Sequence changes in a helical minibinder against a GNAT-family N-acetyltransferase

The target is a GNAT superfamily N-acetyltransferase from Rhizomicrobium, a member of a family of enzymes that transfer an acetyl group from acetyl-CoA to an amine. The binder is a 66-residue minibinder.

Target sequence: MCTIRKARLPEDKPVILDFIVALQRFESNLEPNHLIDHAMAEEYFAYLLESTERGAIFMADETAPDGSVKTIGWAVVHEQVSEAFIRADERCYAYLAELYISEEGRGSGSGQKLIRACENWAMENGYATMRIDLLTRNEGAFRAYQKAGYIPYCQEVKKRLLPMRDETDEELSMVPLKPVRAKRLPLSAA

Starting binder sequence: SRLVRFLERQFPADFRELRRINREEGGKAARQFLVRLAFKIGRRYRLHKYAVFQVYRAIRKALGIS

Predicted structure:
């Protein structure tokens, strides 16, 4: 049986950090230019917590037949503001910033319940629309959002113009926000 | 920071308000405003959520927001 609740702090922090890292790992497998940085997770969660001044954090708990309870997923929803050329009555919207279900929670319907909890929060707070970003290659998430009634709104497409650099994480970490020039590939790697 | 100087030129009123809040209302109020500014920047430049977080970090550091 899966139940949805508000996050409890500091009690949920360890499992939340595990979920942040697990999602980083999953997305890195889909898009290799995404990095994994465990040291980032704590600071990232503190940042997310600030975002929930106009938001909420939900946890999904699963109760086993023996009565034991395990937290199997979480979601973060918060206010987002779009561009000034968007209608004023739609300029503020609810944004699903995080959604993750552990392997133990797969097939339990917890993802749909977490989405519904975030939508209920959004409606209770007067947001007319909710938006979600996802990697295009995350086909499972796309199917789950379609099942929940979401439709495509925008697409970002990309083209690789230069060979991908094969460097250590230290040089390509999330810290630099300036372009890093591609290196010439070795002949033996061609 | 070159990035922060660029962003301040693009969002001058927001940076003025952020500095005022940090000076007059304290670090928590400044962080909350900065999160919203980082969201606004992310929408303008279509940044992924982790890039928005890195913008938040860069501005927080450059302006000395506790």
């Amino acid at each position: 049986m899966c139940t949805i609740r508000k996050a409890r702090l500091p009690e949920d922090k360890p499992v939340i950090l595990d979920f942040i890292v697990a999602l980083q790992r999953f997305e890195s497998n889909l898009e290799p230019n995404h990095l994994i940085d465990h040291a980032m997770a704590e600071e990232y969660f503190a940042y997310l917590l600030e975002s929930t001044e106009r938001g909420a954090i939900f946890m999904a708990d699963e109760t086993a037949p023996d009565g034991s309870v395990k937290t199997i997923g979480w979601a973060v929803v918060h206010e987002q503001v779009s561009e000034a050329f968007i209608r004023a009555d739609e300029r503020c919207y609810a944004y699903l910033a995080e959604l993750y279900i552990s392997e133990e929670g797969r097939g339990s319907g917890s993802g749909q319940k977490l989405i519904r909890a975030c939508e209920n929060w959004a409606m209770e707070n007067g947001y007319a629309t909710m938006r979600i970003d996802l990697l295009t290659r995350n086909e499972g998430a796309f199917r789950a959002y379609q099942k929940a009634g979401y439709i495509p709104y925008c697409q970002e497409v990309k083209k690789r113009l230069l060979p991908m650099r094969d460097e250590t994480d230290e040089e390509l970490s999330m810290v630099p926000l300036k372009p890093v020039r591609a290196k010439r590939l070795p002949l033996s790697a061609a | 920071s070159r990035l922060v100087r660029f962003l301040e030129r693009q969002f001058p009123a927001d940076f003025r308000e952020l500095r005022r809040i940090n000076r007059e209302e304290g670090g928590k109020a400044a962080r909350q405003f900065l999160v919203r500014l980082a969201f606004k920047i992310g929408r303008r430049y279509r940044l992924h959520k982790y890039a928005v977080f890195q913008v938040y970090r860069a501005i927080r550091k450059a302006l000395g927001i506790s």

All structures, and all effects on binding, come from a structure prediction model's assessment of the interface; none has been measured. Each variant is compared with the parent sequence, meaning the best design up to that point, and replaces it only if predicted to bind better.

The site on the target is rich in acidic and aromatic residues. Its helices present E27, E43, Y44, Y47 and E50, its strands present H78, Q80, Y95 and E98, and loops add M40, E53 and E83. The binder meets this surface mainly with its third and fourth helices and the loop between them. In the starting model, binder R31 pairs with target E50, R43 with E83, K49 with E98 and R57 with E43. Between these charged contacts, binder V35, F39, Y50, F53 and Y56 cover target M40, Y44, Y47 and Q80.

The first variant combines Y50→S and Y56→V, both in the binder's helix 4. Y50 lies against target Q24, M40 and Y44, and Y56 against target Y47. The main point about this pair is that it is predicted to weaken the interaction, so the parent sequence stands. The model settles on no reliable placement for either new side chain. Both swaps remove an aromatic ring, which probably costs contact area, but the two effects cannot be separated.

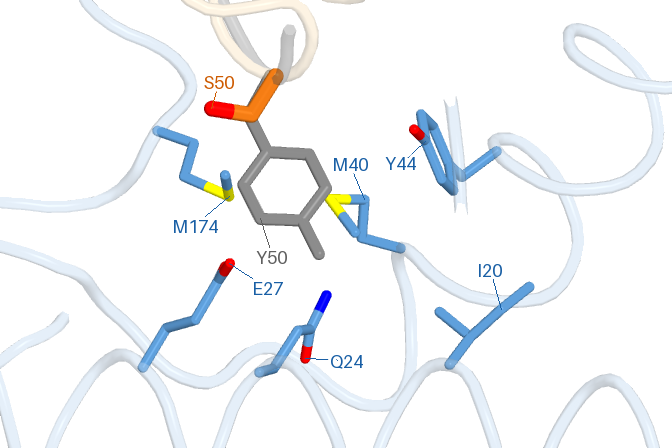
Close-up of Y50→S, with the old side chain in gray, the new one in orange and target residues including Q24, M40 and Y44 in blue; the variant is laid onto the earlier design's pose. Throughout, dashed lines are the polar contacts of just the one model drawn; the discussion ignores those that don't recur across predictions.

The next variant carries R31→E in helix 3 and Y56→L in helix 4. R31 forms a salt bridge with target E50, and Y56 again covers target Y47. Together the swaps appear to impair predicted binding severely, and the parent sequence is kept. No dependable pose is available. A glutamate at 31 would replace attraction to E50 with repulsion, a likely contributor, although Y56→L may share the blame.

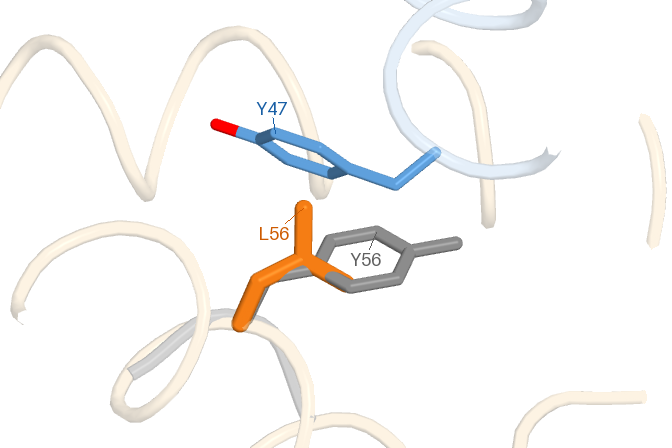
Close-up of Y56→L beside target Y47, with the variant laid onto the earlier design's pose.

L3→E and K49→N come next. L3, in helix 1, has no steady contact with the target, while K49, in the loop before helix 4, forms a salt bridge with target E98. The double variant is likely a poorer binder than the parent sequence, which is retained. In the shifted model, E3 reaches target L177, and N49 hydrogen-bonds to target Y44 and rests against Y95. Asparagine is uncharged, so the salt bridge to E98 is gone; that loss plausibly matters, though E3 could also contribute.

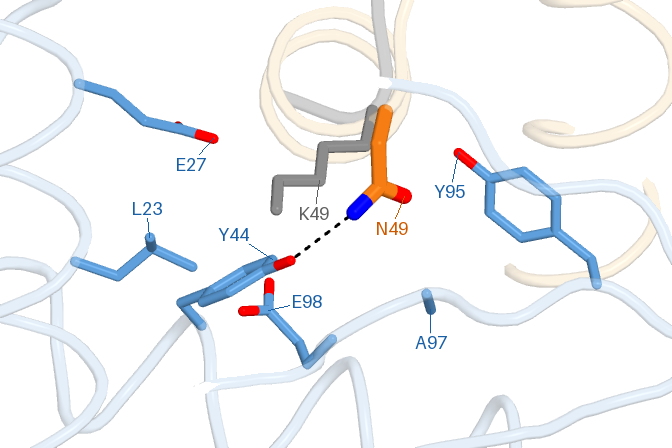
Close-up of K49→N, with target residues including Y44, Y95 and E98.

Y56→M tests the helix 4 position alone, where the tyrosine sits against target Y47. Scored against the parent sequence, this variant is predicted to bind far worse, and it is not carried forward. The model gives no trustworthy new contacts. Methionine is hydrophobic but has no ring, so the aromatic character of Y56 is probably what the site misses. The two earlier variants with aliphatic residues here fit that reading.

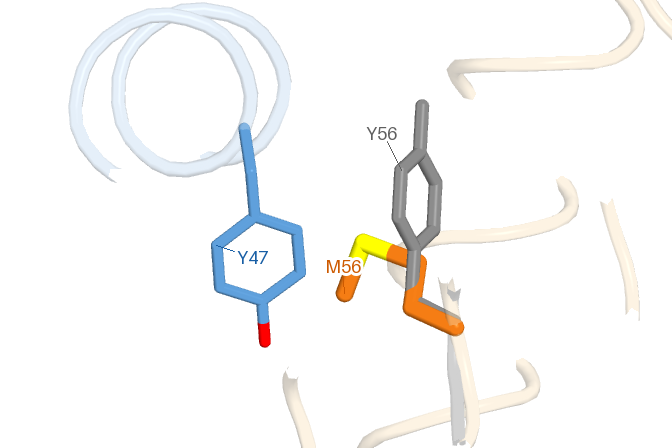
Close-up of Y56→M beside target Y47, with the variant laid onto the earlier design's pose.

F39→P changes a helix 3 residue that lies against target S51, H78 and Q80. What stands out about this swap is that it leaves the predicted interaction about as it was; the parent sequence remains. P39 keeps only the Q80 contact, while binder Q32 gains hydrogen bonds to target E50 and E53. Those polar contacts may offset the smaller surface at 39.

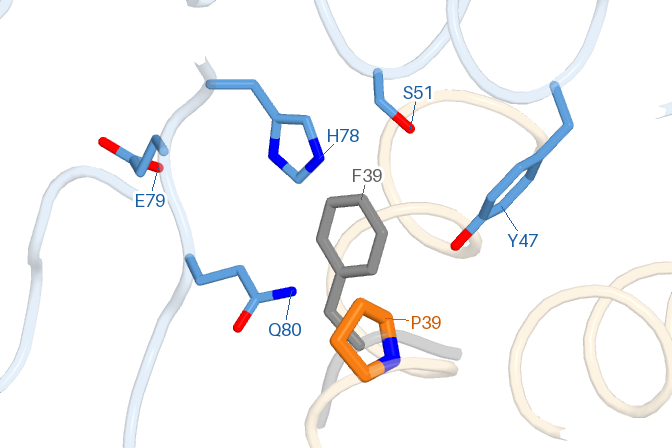
Close-up of F39→P, with target residues including S51, H78 and Q80.

L3→F enlarges the helix 1 residue that has no steady partner on the target. It appears to have almost no effect on predicted binding, and the parent sequence is unchanged. F3 now touches target L177, a sensible hydrophobic match, but this edge contact seems to add little.

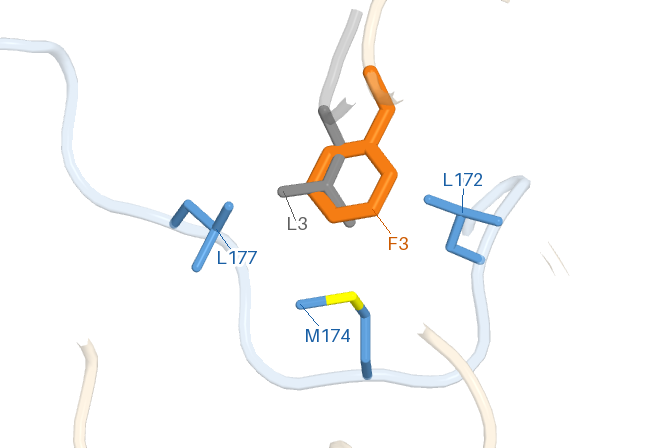
Close-up of L3→F, with target residues L172, M174 and L177.

The following variant joins V35→E, H48→T and Q54→F. V35, in helix 3, nestles among target Y47, E50 and S51; H48, in the loop, only grazes target H34; Q54, in helix 4, touches target M174. The triple variant is likely a much poorer binder than the parent sequence, which is kept. Its pose is too uncertain to read. A negative charge at 35, close to target E50, is a probable problem, but the swaps were not separated.

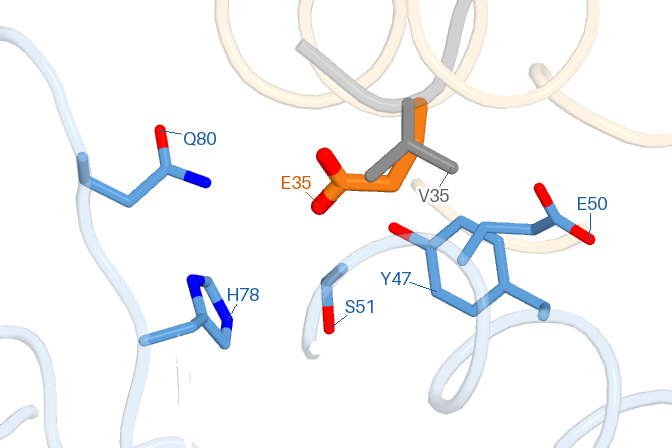
Close-up of V35→E, with target residues including Y47, E50 and S51.

F39→K, K49→A and Q54→F are then combined. In the parent sequence F39 contacts target S51, H78 and Q80, K49 pairs with target E98, and Q54 meets target M174. Scored against that parent, the variant is predicted to be far worse and is dropped. No confident contacts replace the old ones. Alanine cannot maintain the charge pairing with E98, which may explain part of the loss; the contacts do not apportion the rest.

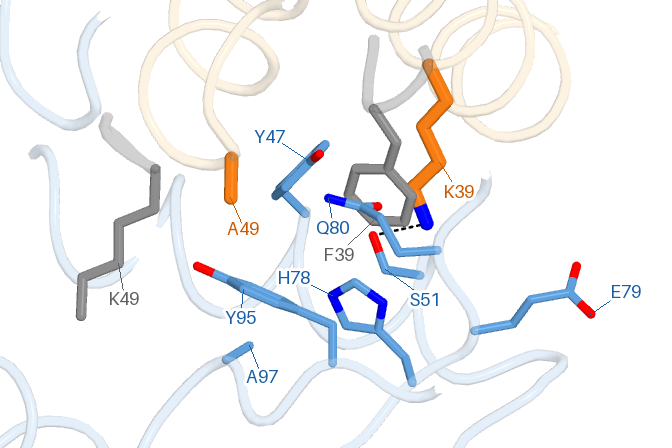
Close-up of F39→K and K49→A, with target residues including S51, H78, Q80 and Y95.

Q54→F is now made alone, at the helix 4 position that touches target M174. The notable feature of this swap is that it leaves predicted binding essentially unaltered, so the parent sequence stays. F54 touches both M40 and M174 of the target, while binder Y50 gives up M40 and gains a hydrogen bond to target E27. These changes may balance. The result also suggests that Q54→F was not by itself the cause of the losses in the two preceding combinations.

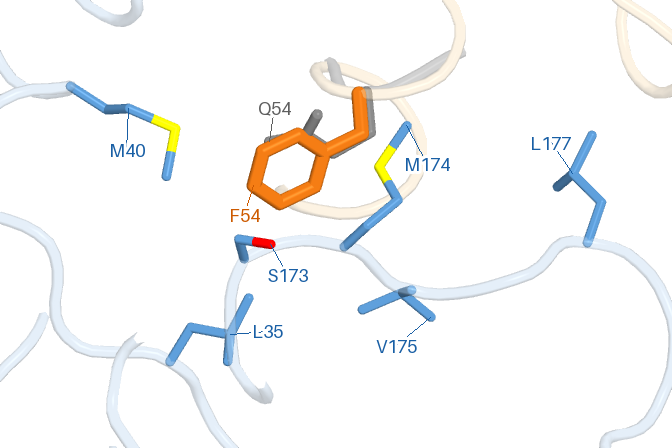
Close-up of Q54→F, with target residues including M40 and M174.

H48→Y replaces the loop histidine that only grazes target H34. The swap appears to improve predicted binding, and the variant becomes the parent sequence. Y48 hydrogen-bonds to target E27 and lies against E27, H34, D133 and L135; binder Y50 also gains a hydrogen bond to E27. A larger aromatic side chain with a hydroxyl group plausibly suits this mixed polar and hydrophobic pocket.

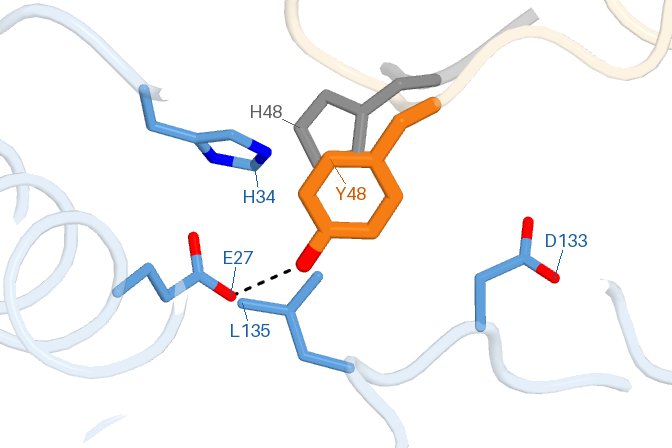
Close-up of H48→Y, with target residues E27, H34, D133 and L135.

V35→E, R43→E and F53→D follow, on the Y48 background. V35 contacts target Y47, E50 and S51. R43, also in helix 3, hydrogen-bonds to target Q80 and the backbone of V81. F53, in helix 4, covers target M40, E43, Y44 and Y47. The variant is likely a far poorer binder than the parent sequence, which is retained. The model offers no reliable pose. All three swaps add negative charge facing an acidic surface, so repulsion is a reasonable explanation, without showing which swap costs most.

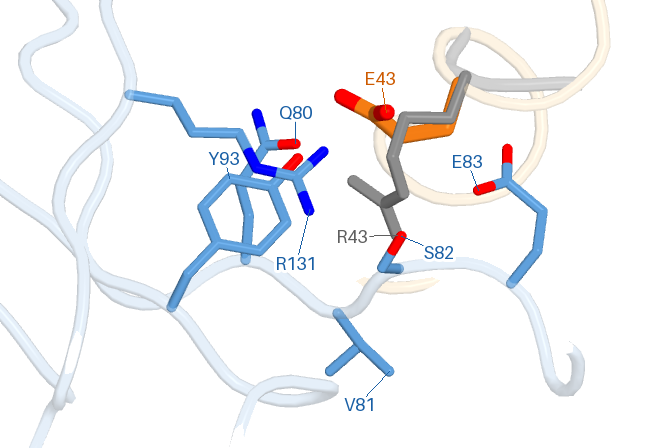
Close-up of R43→E, with target residues including Q80, V81 and E83; the variant is laid onto the earlier design's pose.

The next variant contains A29→P, V35→I and R57→Y. A29, in helix 3, has no steady target contact; V35 sits against target Y47, E50 and S51; R57, in helix 4, forms a salt bridge with target E43. Scored against the parent sequence, the variant is predicted to be better and takes its place. I35 keeps all the contacts of V35, and Y57 touches M40 as well as E43. As the pose shifts, binder K28 also gains a salt bridge with target E53. Added hydrophobic surface may help, but the gain belongs to the set, not to any one swap.

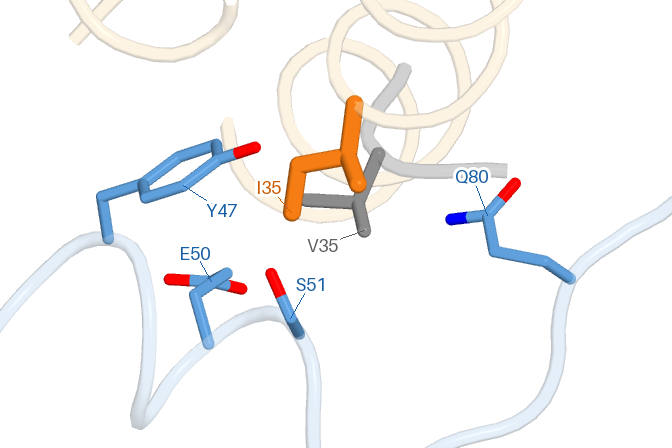
Close-up of V35→I, with target residues Y47, E50, S51 and Q80.

F11→W, F39→L and L47→Q are introduced together. F11 and L47, both in loops, have no steady target contact, whereas F39 now lies against target H78, Q80 and Y95. The key observation is that the trio is predicted to weaken the interaction greatly; the parent sequence remains. No firm pose emerges. Losing the aromatic ring at 39 may contribute, but the contacts do not identify the cause.

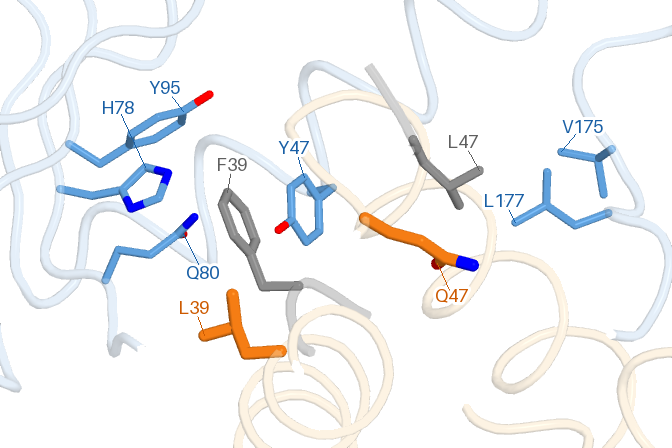
Close-up of F39→L and L47→Q, with target residues including H78, Q80 and Y95.

R31→F alters the helix 3 arginine that pairs with target E50. This single swap appears to impair predicted binding severely, and it is rejected. The binder adopts a different pose, in which F31 lies against target E43. Phenylalanine cannot form the salt bridge to E50, so the loss of positive charge is the likely reason.

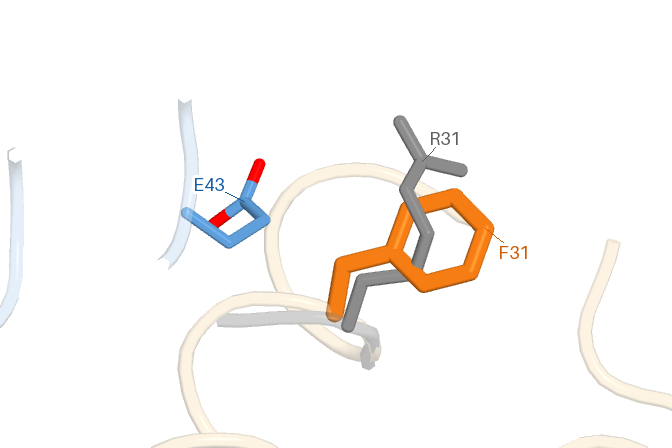
Close-up of R31→F near target E43, with the old binder laid onto the new pose.

F39→H and Q54→M form the next pair. F39 contacts target H78, Q80 and Y95, and Q54 contacts M174. The double variant is likely a better binder than the parent sequence and replaces it. H39 hydrogen-bonds to target Y47 and still touches Q80, while M54 now meets target M40. A polar ring at 39 and a hydrophobic side chain at 54 both seem compatible with their surroundings, but their shares of the gain are unknown.

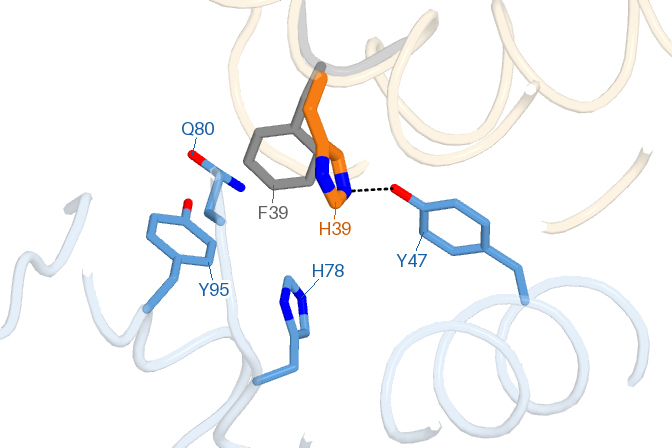
Close-up of F39→H, with target residues Y47, H78, Q80 and Y95.

K28→P and V52→K are then made together. K28, in helix 3, forms a salt bridge with target E53; V52, in helix 4, just brushes target Y47. Scored against the parent sequence, the variant is predicted to be worse, and it is not adopted. P28 has no steady target contact. K52 gains a hydrogen bond to target Y95, but binder Q32 loses its hydrogen bond to E50. The missing charge pair with E53 probably outweighs the new contact.

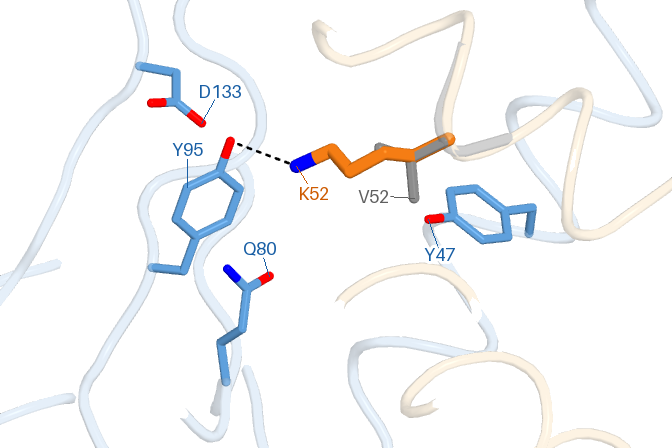
Close-up of V52→K, with target residues Y47, Q80, Y95 and D133.

The best design overall is therefore the one carrying H48→Y, A29→P, V35→I, R57→Y, F39→H and Q54→M, and it is predicted to bind far better than the starting sequence.

Final binder sequence: SRLVRFLERQFPADFRELRRINREEGGKPARQFLIRLAHKIGRRYRLYKYAVFMVYYAIRKALGIS

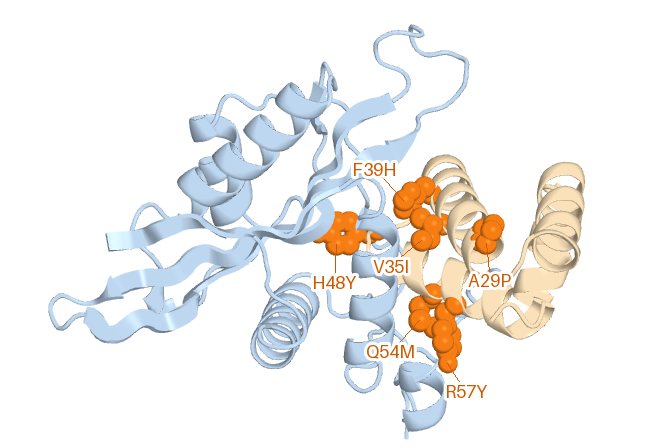
The whole final complex, with the target in pale blue, the binder in pale orange and the side chains that differ from the start as orange spheres.

Taken together, the predictions favor a binder that brings positive charge and aromatic rings to this acidic, tyrosine-rich surface. Position 31 needs a positive side chain facing target E50: phenylalanine alone is predicted to be very damaging, and glutamate fails in combination. Lysine at 28, opposite E53, and at 49, which pairs with E98 at the start and E27 in the final model, also looks useful, though the evidence comes from combined swaps. Position 56 calls for tyrosine against Y47, since methionine alone is predicted to be far worse and valine and leucine occur only in losing pairs. Position 48 favors tyrosine, which fills the space around E27, H34, D133 and L135. Position 35 suits a branched hydrophobic residue, with valine and isoleucine both accommodated and glutamate present only in poor combinations. Position 39 is less clear: proline is neutral, histidine belongs to an improved pair, and lysine and leucine appear only in losing sets. Position 54 tolerates phenylalanine and accepts methionine within an improved pair. The predictions advise against adding acidic residues at positions 31, 35, 43 and 53, where the target is already negatively charged, although only combined variants test this.